Interviewer: The target is a DinB-like domain-containing protein from Sediminicola luteus: MNFVENEAMDQLQLLQDLEKRTRFALERAKYYASLSEERLTTRPTEGQWNVLECVAHLNQYCGFYHPQLDKQLRNASGGNGTFTSGWLGNYMVKAVSPGADKKKMKTFKKTAPIGQDLDVSVIEVFIQHQNDFLDLLALAHDHNLQPKKIKTMMPLVKLRLGDALRVQAYHNHRHIEQADQVLANLGT

The starting nanobody, numbered sequentially along its chain, is: QVQLVESGGGSVQAGGSLRLSCAASGNTFIINAMGWFRQGPGKEREGVASIYLYADSTYYTDSVKGRFTISQDNAKNTIYLQMNSLKPEDTAMYFCAGAVNLLRGGLSASSYNYWGRGTQVTVSS

Predicted complex (target, then binder):
Amino acid sequence: MNFVENEAMDQLQLLQDLEKRTRFALERAKYYASLSEERLTTRPTEGQWNVLECVAHLNQYCGFYHPQLDKQLRNASGGNGTFTSGWLGNYMVKAVSPGADKKKMKTFKKTAPIGQDLDVSVIEVFIQHQNDFLDLLALAHDHNLQPKKIKTMMPLVKLRLGDALRVQAYHNHRHIEQADQVLANLGT
Amino acid sequence: QVQLVESGGGSVQAGGSLRLSCAASGNTFIINAMGWFRQGPGKEREGVASIYLYADSTYYTDSVKGRFTISQDNAKNTIYLQMNSLKPEDTAMYFCAGAVNLLRGGLSASSYNYWGRGTQVTVSS
Repeated sequence: MNFVENEAMDQLQLLQDLEKRTRFALERAKYYASLSEERLTTRPTEGQWNVLECVAHLNQYCGFYHPQLDKQLRNASGGNGTFTSGWLGNYMVKAVSPGADKKKMKTFKKTAPIGQDLDVSVIEVFIQHQNDFLDLLALAHDHNLQPKKIKTMMPLVKLRLGDALRVQAYHNHRHIEQADQVLANLGT
Repeated sequence: QVQLVESGGGSVQAGGSLRLSCAASGNTFIINAMGWFRQGPGKEREGVASIYLYADSTYYTDSVKGRFTISQDNAKNTIYLQMNSLKPEDTAMYFCAGAVNLLRGGLSASSYNYWGRGTQVTVSS
């Protein structure tokens, strides 16, 4: 399906999809919390992230977007059941989606915790963030998601509320799939 | 683990200024917000100011608005509290705090996970 920037979406169906992706990430994180530190911190190959680094990367995005989303959703007007995405929002969703070009994972060093000594508390923090994100998605059901009020990490670039929710859910899903691939590559 | 170390406290006459600093070390990338709290003699700990580290949004309790400014230096993992026009009622132990999951309203102590040991600020009449 070609990229469609201006097509209106059913807001209930959109949010249900994002909730499904978020619950997937939450369930995988609970599984990761049961694993040994060795499995969480071992890299399958040099230069690739381990499981904790994937999750720590996601925590920084959650910490950036969630407070903004909470503020803007609480201030938004009531919705009409539809959301029209922006062209930039669609582009960013595609760029962060599962299966997107891996080169982007190496270019965002400002928030990358790679090479740091991480521990299981990273996973516990992520679980809290996913529960908070489910609450944000629940709040979004009755609100207008069109306001372009969410700052991105690129200066002067903002997203519509609905596009920021989409970017977060897809980005979480992408790096959880990456973490799962890391575990698969460690062998058994 | 995140460690927080405050500095810059001291004694000053009413109307004066002080600048507090709080340096964070350890796993600092797991916190999304930092704040300043204070506890005066016989009083409960209260939120003074907070900042969301990535979004750079700030919040203040009403009694300090226009007099206090919270800021950050991301390169140094440090926040500051510039305190101007100090009053005797600003006398308190000031604590730096860090939150892993601050979603809204950064002035509630229960939302913060990591705490410094505090620095004393005394404002004499």

Designer: All structures and effects here come from computation, not from experiment.

Interviewer: The first mutant is A55G. The binder's Ala55, in CDR2, rests against the target's Gln68. Rate it as positive, negative or null for predicted affinity.

Designer: Negative, most likely. The model no longer settles on a reliable binding arrangement. Glycine removes the methyl group and loosens the backbone, and either could unsettle the loop.

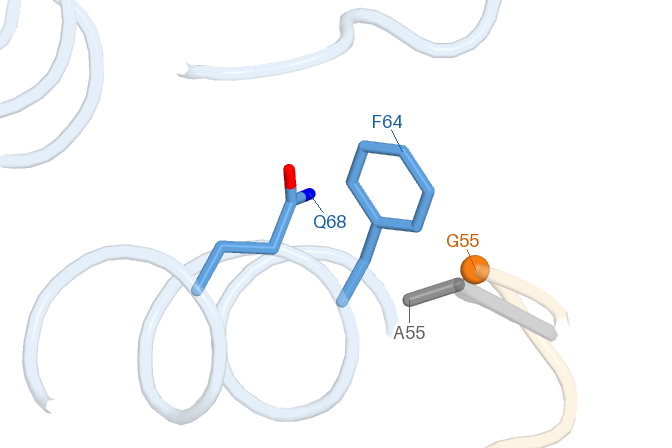
A55G near the target's Phe64 and Gln68, with the old side chain gray, the new one orange and target residues blue. Each close-up shows one of several predicted models, with close polar atoms joined by dashes; a bond that most other predictions lack is treated as absent in the text.

Interviewer: In CDR3, Val100 lies against the target's Val125. Is V100P expected to enhance or reduce affinity?

Designer: It is expected to reduce it, and again no dependable placement emerges. Proline restricts the backbone and lacks an amide hydrogen, so it may distort CDR3.

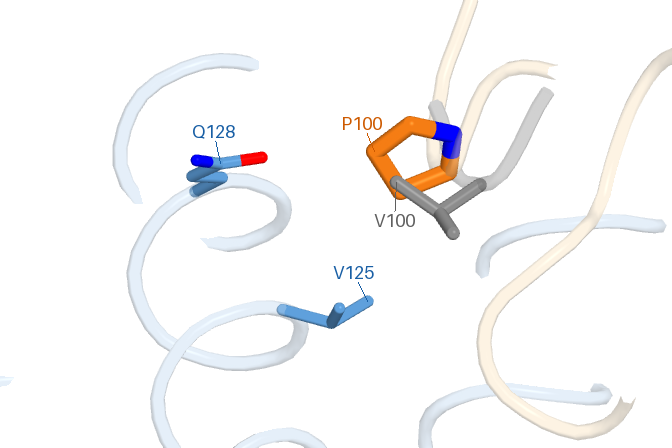
V100P near the target's Val125 and Gln128.

Interviewer: Ser57 in CDR2 has no consistent contact with the target. Is S57D an improvement over the parent?

Designer: Yes, a predicted improvement, and it is carried forward. Asp57 makes no consistent contact either, but the binder's Ala55 gains a backbone hydrogen bond to the target's Lys151. A negative charge near that lysine may help draw the loop in.

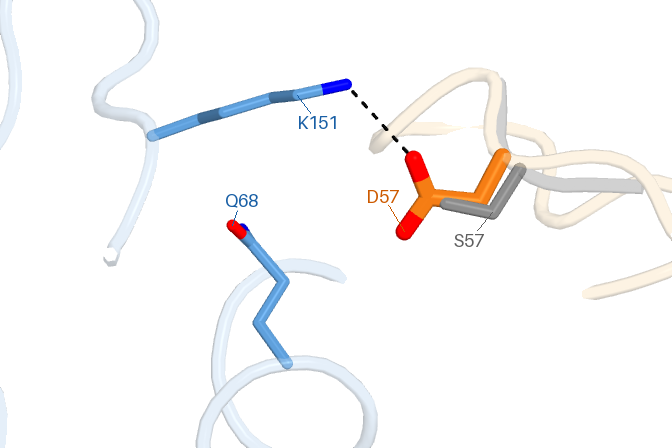
S57D near the target's Gln68 and Lys151.

Interviewer: Ser108 in CDR3 also lacks a lasting contact. How would you rate S108D?

Designer: Strongly positive, most likely, so the parent now carries S57D/S108D. Asp108 stays off the target, yet the binder's Thr28 backbone hydrogen-bonds to the target's Lys110, and Leu53 leans on that lysine. Tyr54 gains contact with the target's Gly63 while Asn32 loses it. The effect looks indirect, and the contacts don't reveal its cause.

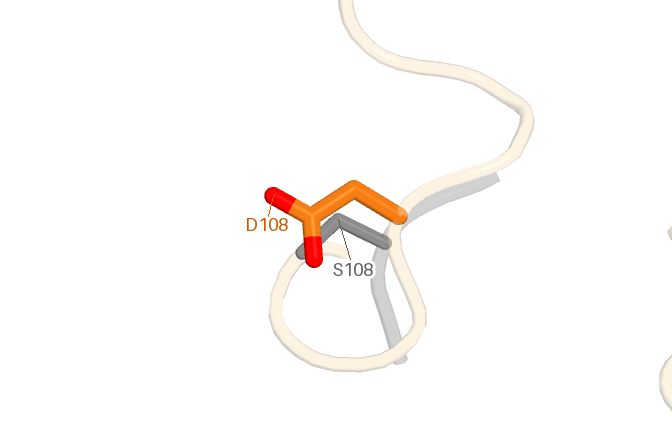
S108D, with no target residue close enough to be drawn.

Interviewer: Asn101 in CDR3 sits against the target's Gln128 and His129 and hydrogen-bonds to the histidine. What is expected of N101L?

Designer: A large reduction in predicted affinity. Leucine keeps those neighbors and adds the target's Val125, but cannot form the hydrogen bond. The binder's Thr28 and Tyr54 lose contacts too. A polar partner probably suits His129 better here.

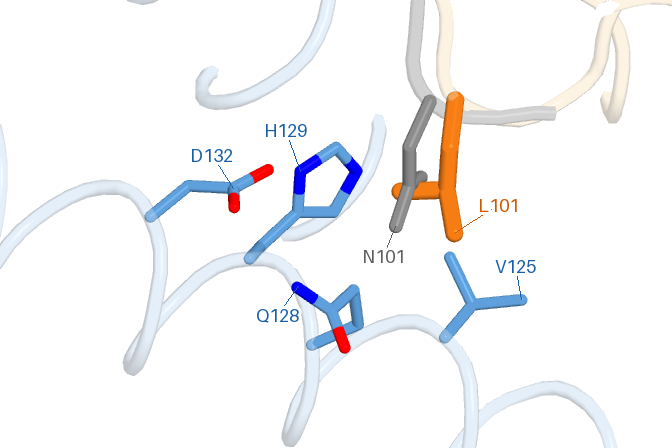
N101L near the target's Val125, Gln128, His129 and Asp132.

Interviewer: Tyr54 in CDR2 nestles among the target's Gln60, Gly63, Phe64, Phe108 and Lys110. Does Y54F improve on the parent?

Designer: No, it's a predicted step backward. Phenylalanine keeps Phe64 and Lys110 and reaches the target's Met153, but leaves the rest. Only the hydroxyl is missing, so that group may help position the ring.

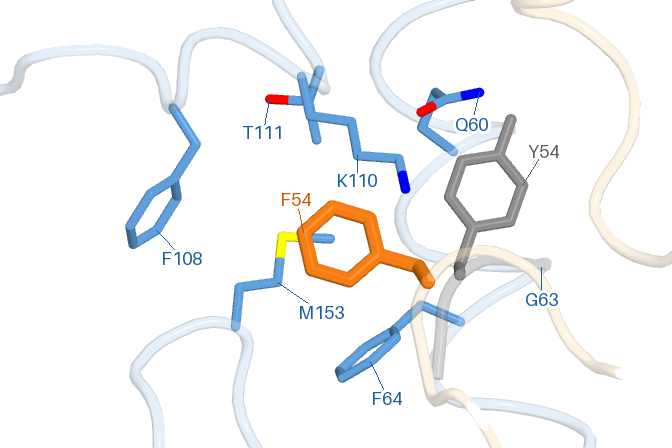
Y54F amid the target's Gln60, Gly63, Phe64, Phe108, Lys110 and Met153.

Interviewer: Tyr59 in CDR2 only grazes the target's Lys71. Positive, negative or null for Y59F?

Designer: Strongly negative, most likely. Phe59 has no regular contact, and the binder's Thr28 and Leu53 let go of the target's Lys110. Such a faint original contact hardly explains the drop; the hydroxyl may support the binder's own structure.

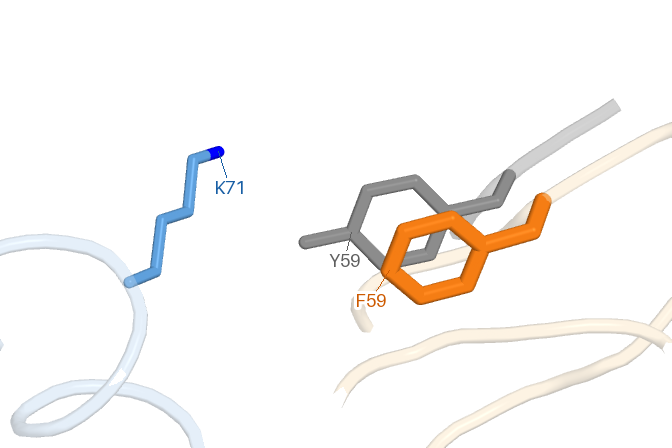
Y59F near the target's Lys71.

Interviewer: Arg104 in CDR3 forms a salt bridge with the target's Asp70, but is also near the target's like-charged Arg74. Is R104N enhancing or reducing?

Designer: It is expected to be sharply reducing. The shorter, neutral asparagine just brushes both residues. The salt bridge is apparently worth more than relief from the repulsion.

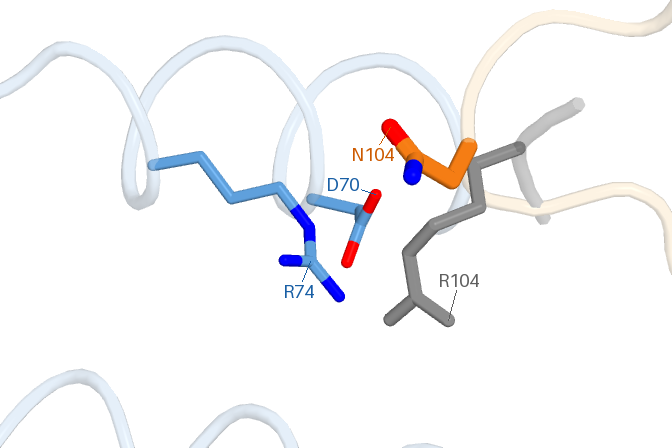
R104N near the target's Asp70 and Arg74.

Interviewer: Its neighbor Leu103 lies against the target's His66 and Asp70. Is L103F an improvement?

Designer: No, the prediction is a step backward. The ring keeps those partners and extends to the target's Asp132 and Leu136, but the binder's Thr28 and Leu53 lose the target's Lys110, and Tyr54 loses Gly63. The extra bulk may nudge the other loops out of place.

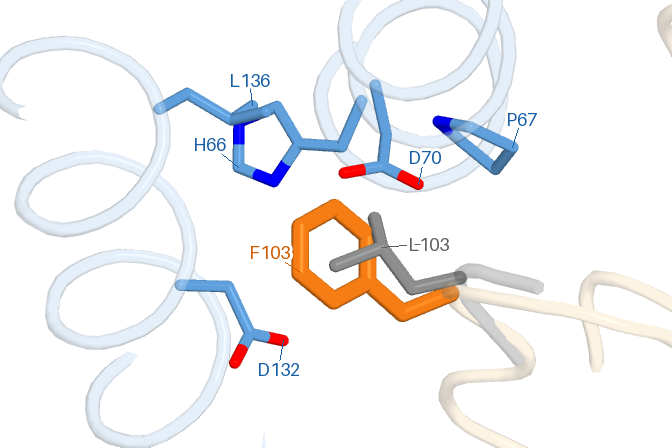
L103F near the target's His66, Pro67, Asp70, Asp132 and Leu136.

Interviewer: Tyr52 in CDR2 covers the target's Pro67. Rate Y52V.

Designer: Strongly negative, most likely. Valine still touches Pro67, but the binder shifts, giving up contacts with the target's Lys110 and Pro113. Aromatic rings stack well on proline, and a small branched side chain probably cannot hold the same placement.

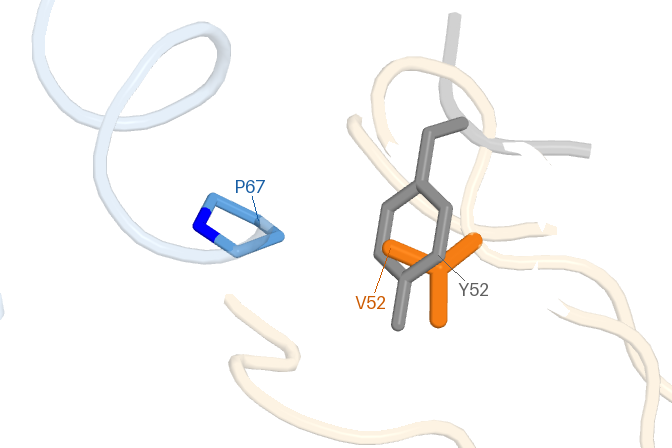
Y52V beside the target's Pro67.

Interviewer: Leu53 in CDR2 leans on the target's Lys110. Which way is L53Y expected to move affinity?

Designer: Down, by a large predicted margin. Tyr53 finds no stable partner, and the binder's Tyr54 loses the target's Gly63 and Phe108. Leucine may fit along the lysine's hydrocarbon stem in a way the larger ring cannot.

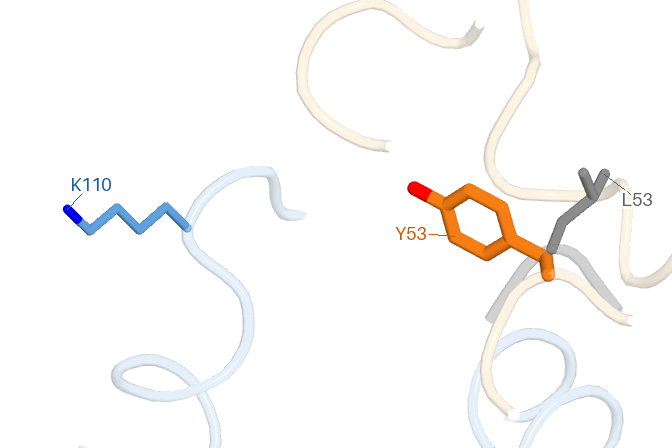
L53Y near the target's Lys110.

Interviewer: Ile31 in CDR1 makes only glancing contact with that same lysine. Does I31M beat the parent?

Designer: No, it's modelled as a step backward. Methionine makes no lasting contact, the binder's Thr28 loses its hydrogen bond to Lys110, and framework residue Asn74 leaves the target's Lys109. The branched isoleucine may brace CDR1 better than a flexible chain does.

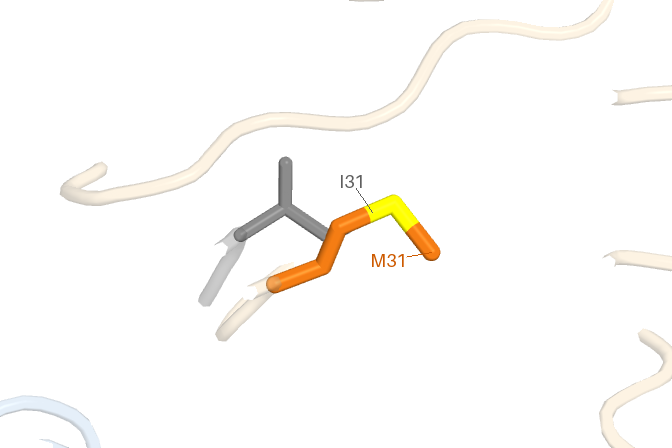
I31M, with no target residue near enough to be shown.

Interviewer: Ala55 now touches the target's Phe64 and Gln68, with its backbone bonded to Lys151. What rating does A55T get?

Designer: Negative, most likely. Threonine keeps Phe64 and Gln68 but loses the hydrogen bond. With glycine also unfavorable, this position seems to need a side chain, but a very small one.

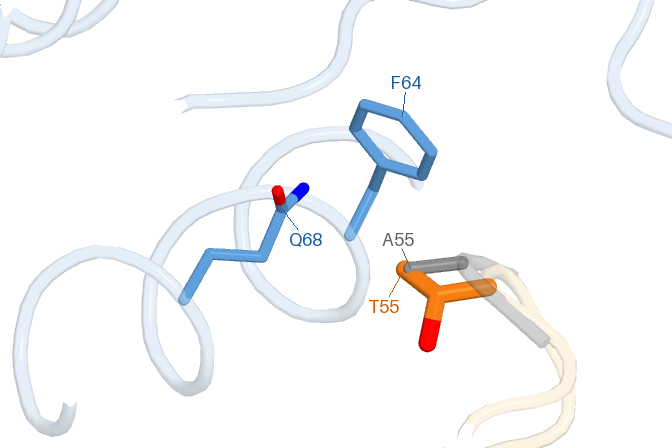
A55T near the target's Phe64 and Gln68.

Interviewer: Back to Leu53, against the target's Lys110. Is L53R expected to enhance or reduce affinity?

Designer: To reduce it greatly. Arginine makes no persistent contact, and the binder's Tyr54 loses the target's Gln60 and Gly63. Repulsion from the lysine may contribute, but neutral tyrosine also fares badly, so leucine's compact, nonpolar shape is the likelier common explanation.

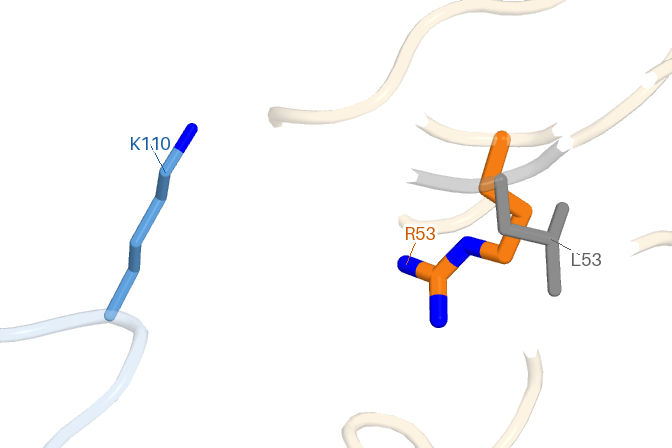
L53R near the target's Lys110.

Interviewer: And is Y59S an improvement, at the tyrosine that skims the target's Lys71?

Designer: No, it's a big predicted step backward. Serine doesn't hold on to the target, and binder contacts with the target's Lys110 and Phe108 disappear. Neither a bare ring nor a short hydroxyl substitutes, suggesting that the whole tyrosine matters, for reasons the contacts leave unclear.

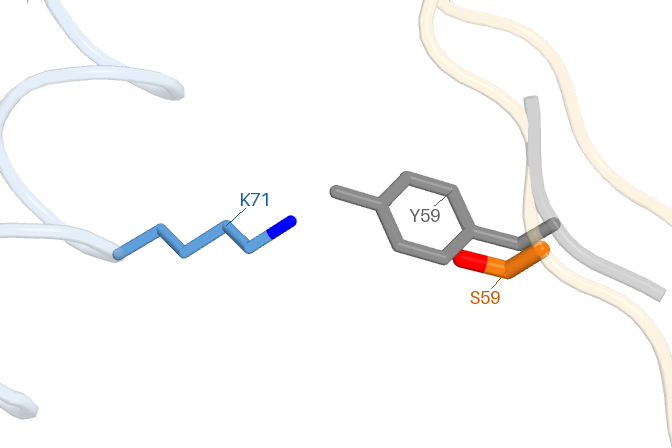
Y59S near the target's Lys71.

Interviewer: Asn32 in CDR1 scarcely reaches the target's Gly63 and Pro67. Rate N32F.

Designer: Positive, most likely, and it joins the parent. Phe32 settles against the target's Asn59, Val125 and His129, probably filling space between helices that asparagine leaves open. The binder's Tyr54 gains a hydrogen bond to the target's Gln60, and Phe29 reaches Thr111. Thr28 and Leu53 release the target's Lys110, but framework residue Asn77 now hydrogen-bonds to it.

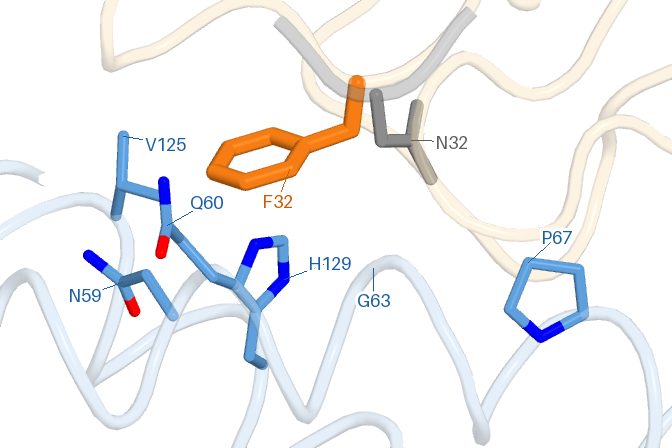
N32F among the target's Asn59, Gln60, Gly63, Pro67, Val125 and His129.

Interviewer: Tyr54 now has that bond to the target's Gln60, while still touching Gly63, Phe64, Phe108 and Lys110. Is Y54D enhancing or reducing?

Designer: It is expected to be strongly reducing. Aspartate retains only Phe64, and the binder's Asn27 and Phe29 lose contacts as well. A short, charged group probably suits this partly aromatic pocket poorly. Together with Y54F, that argues for both ring and hydroxyl.

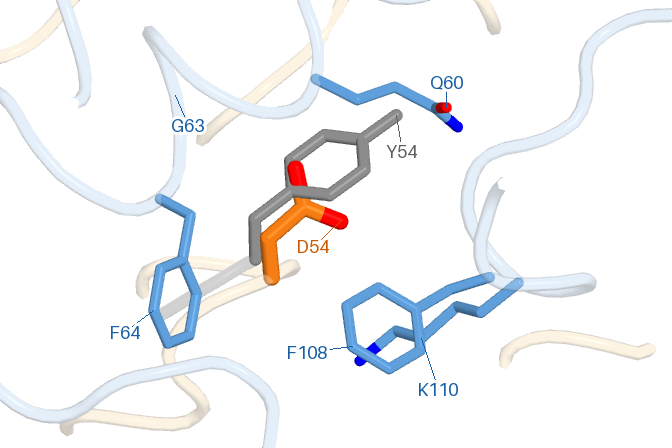
Y54D amid the target's Gln60, Gly63, Phe64, Phe108 and Lys110.

Interviewer: Which design comes out best overall?

Designer: N32F/S57D/S108D, predicted to bind far better than the start, with a confidently modelled interface. Its sequence is: QVQLVESGGGSVQAGGSLRLSCAASGNTFIIFAMGWFRQGPGKEREGVASIYLYADDTYYTDSVKGRFTISQDNAKNTIYLQMNSLKPEDTAMYFCAGAVNLLRGGLDASSYNYWGRGTQVTVSS

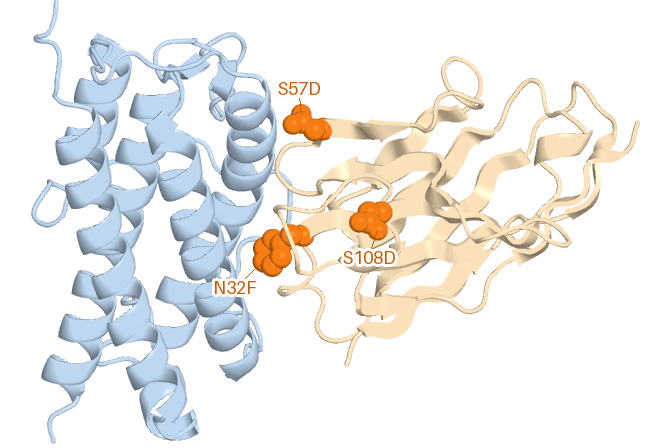
The whole final complex, with the target pale blue, the binder pale orange and side chains that differ from the start as orange spheres.

Interviewer: What does this target want from a binder?

Designer: The predictions favor aromatic and aliphatic side chains spread over its helices and adjoining loops. In CDR1, Phe29 lies along the target's loop from Thr111 to Leu118, Ile30 meets Val122 and Val125, and Phe32 fits beside Asn59 and His129. In CDR2, Tyr52 covers the target's Pro67, Tyr54 sits between Gln60, Phe64 and Phe108, and little Ala55 touches Phe64. In CDR3, Val100 meets the target's Val125, while Leu102 and Leu103 flank its His66.

Polar groups complete the modelled fit. The binder's Asn27 hydrogen-bonds to the target's Ser121, and Asn77 to Lys110. The target's Lys151 takes both the Ala55 backbone hydrogen bond and, in the final model, a salt bridge from Asp57. Aspartate is also favored at binder position 108, away from the target.

The predictions also favor keeping the binder's Ile31, Leu53, Tyr59, Asn101 and Arg104, although these are not among the final model's firm contacts and their replacements were assessed before N32F. They argue against glycine or threonine at 55, proline at 100, a ring at 103, tyrosine or arginine at 53, and trimming the tyrosines at 52, 54 and 59.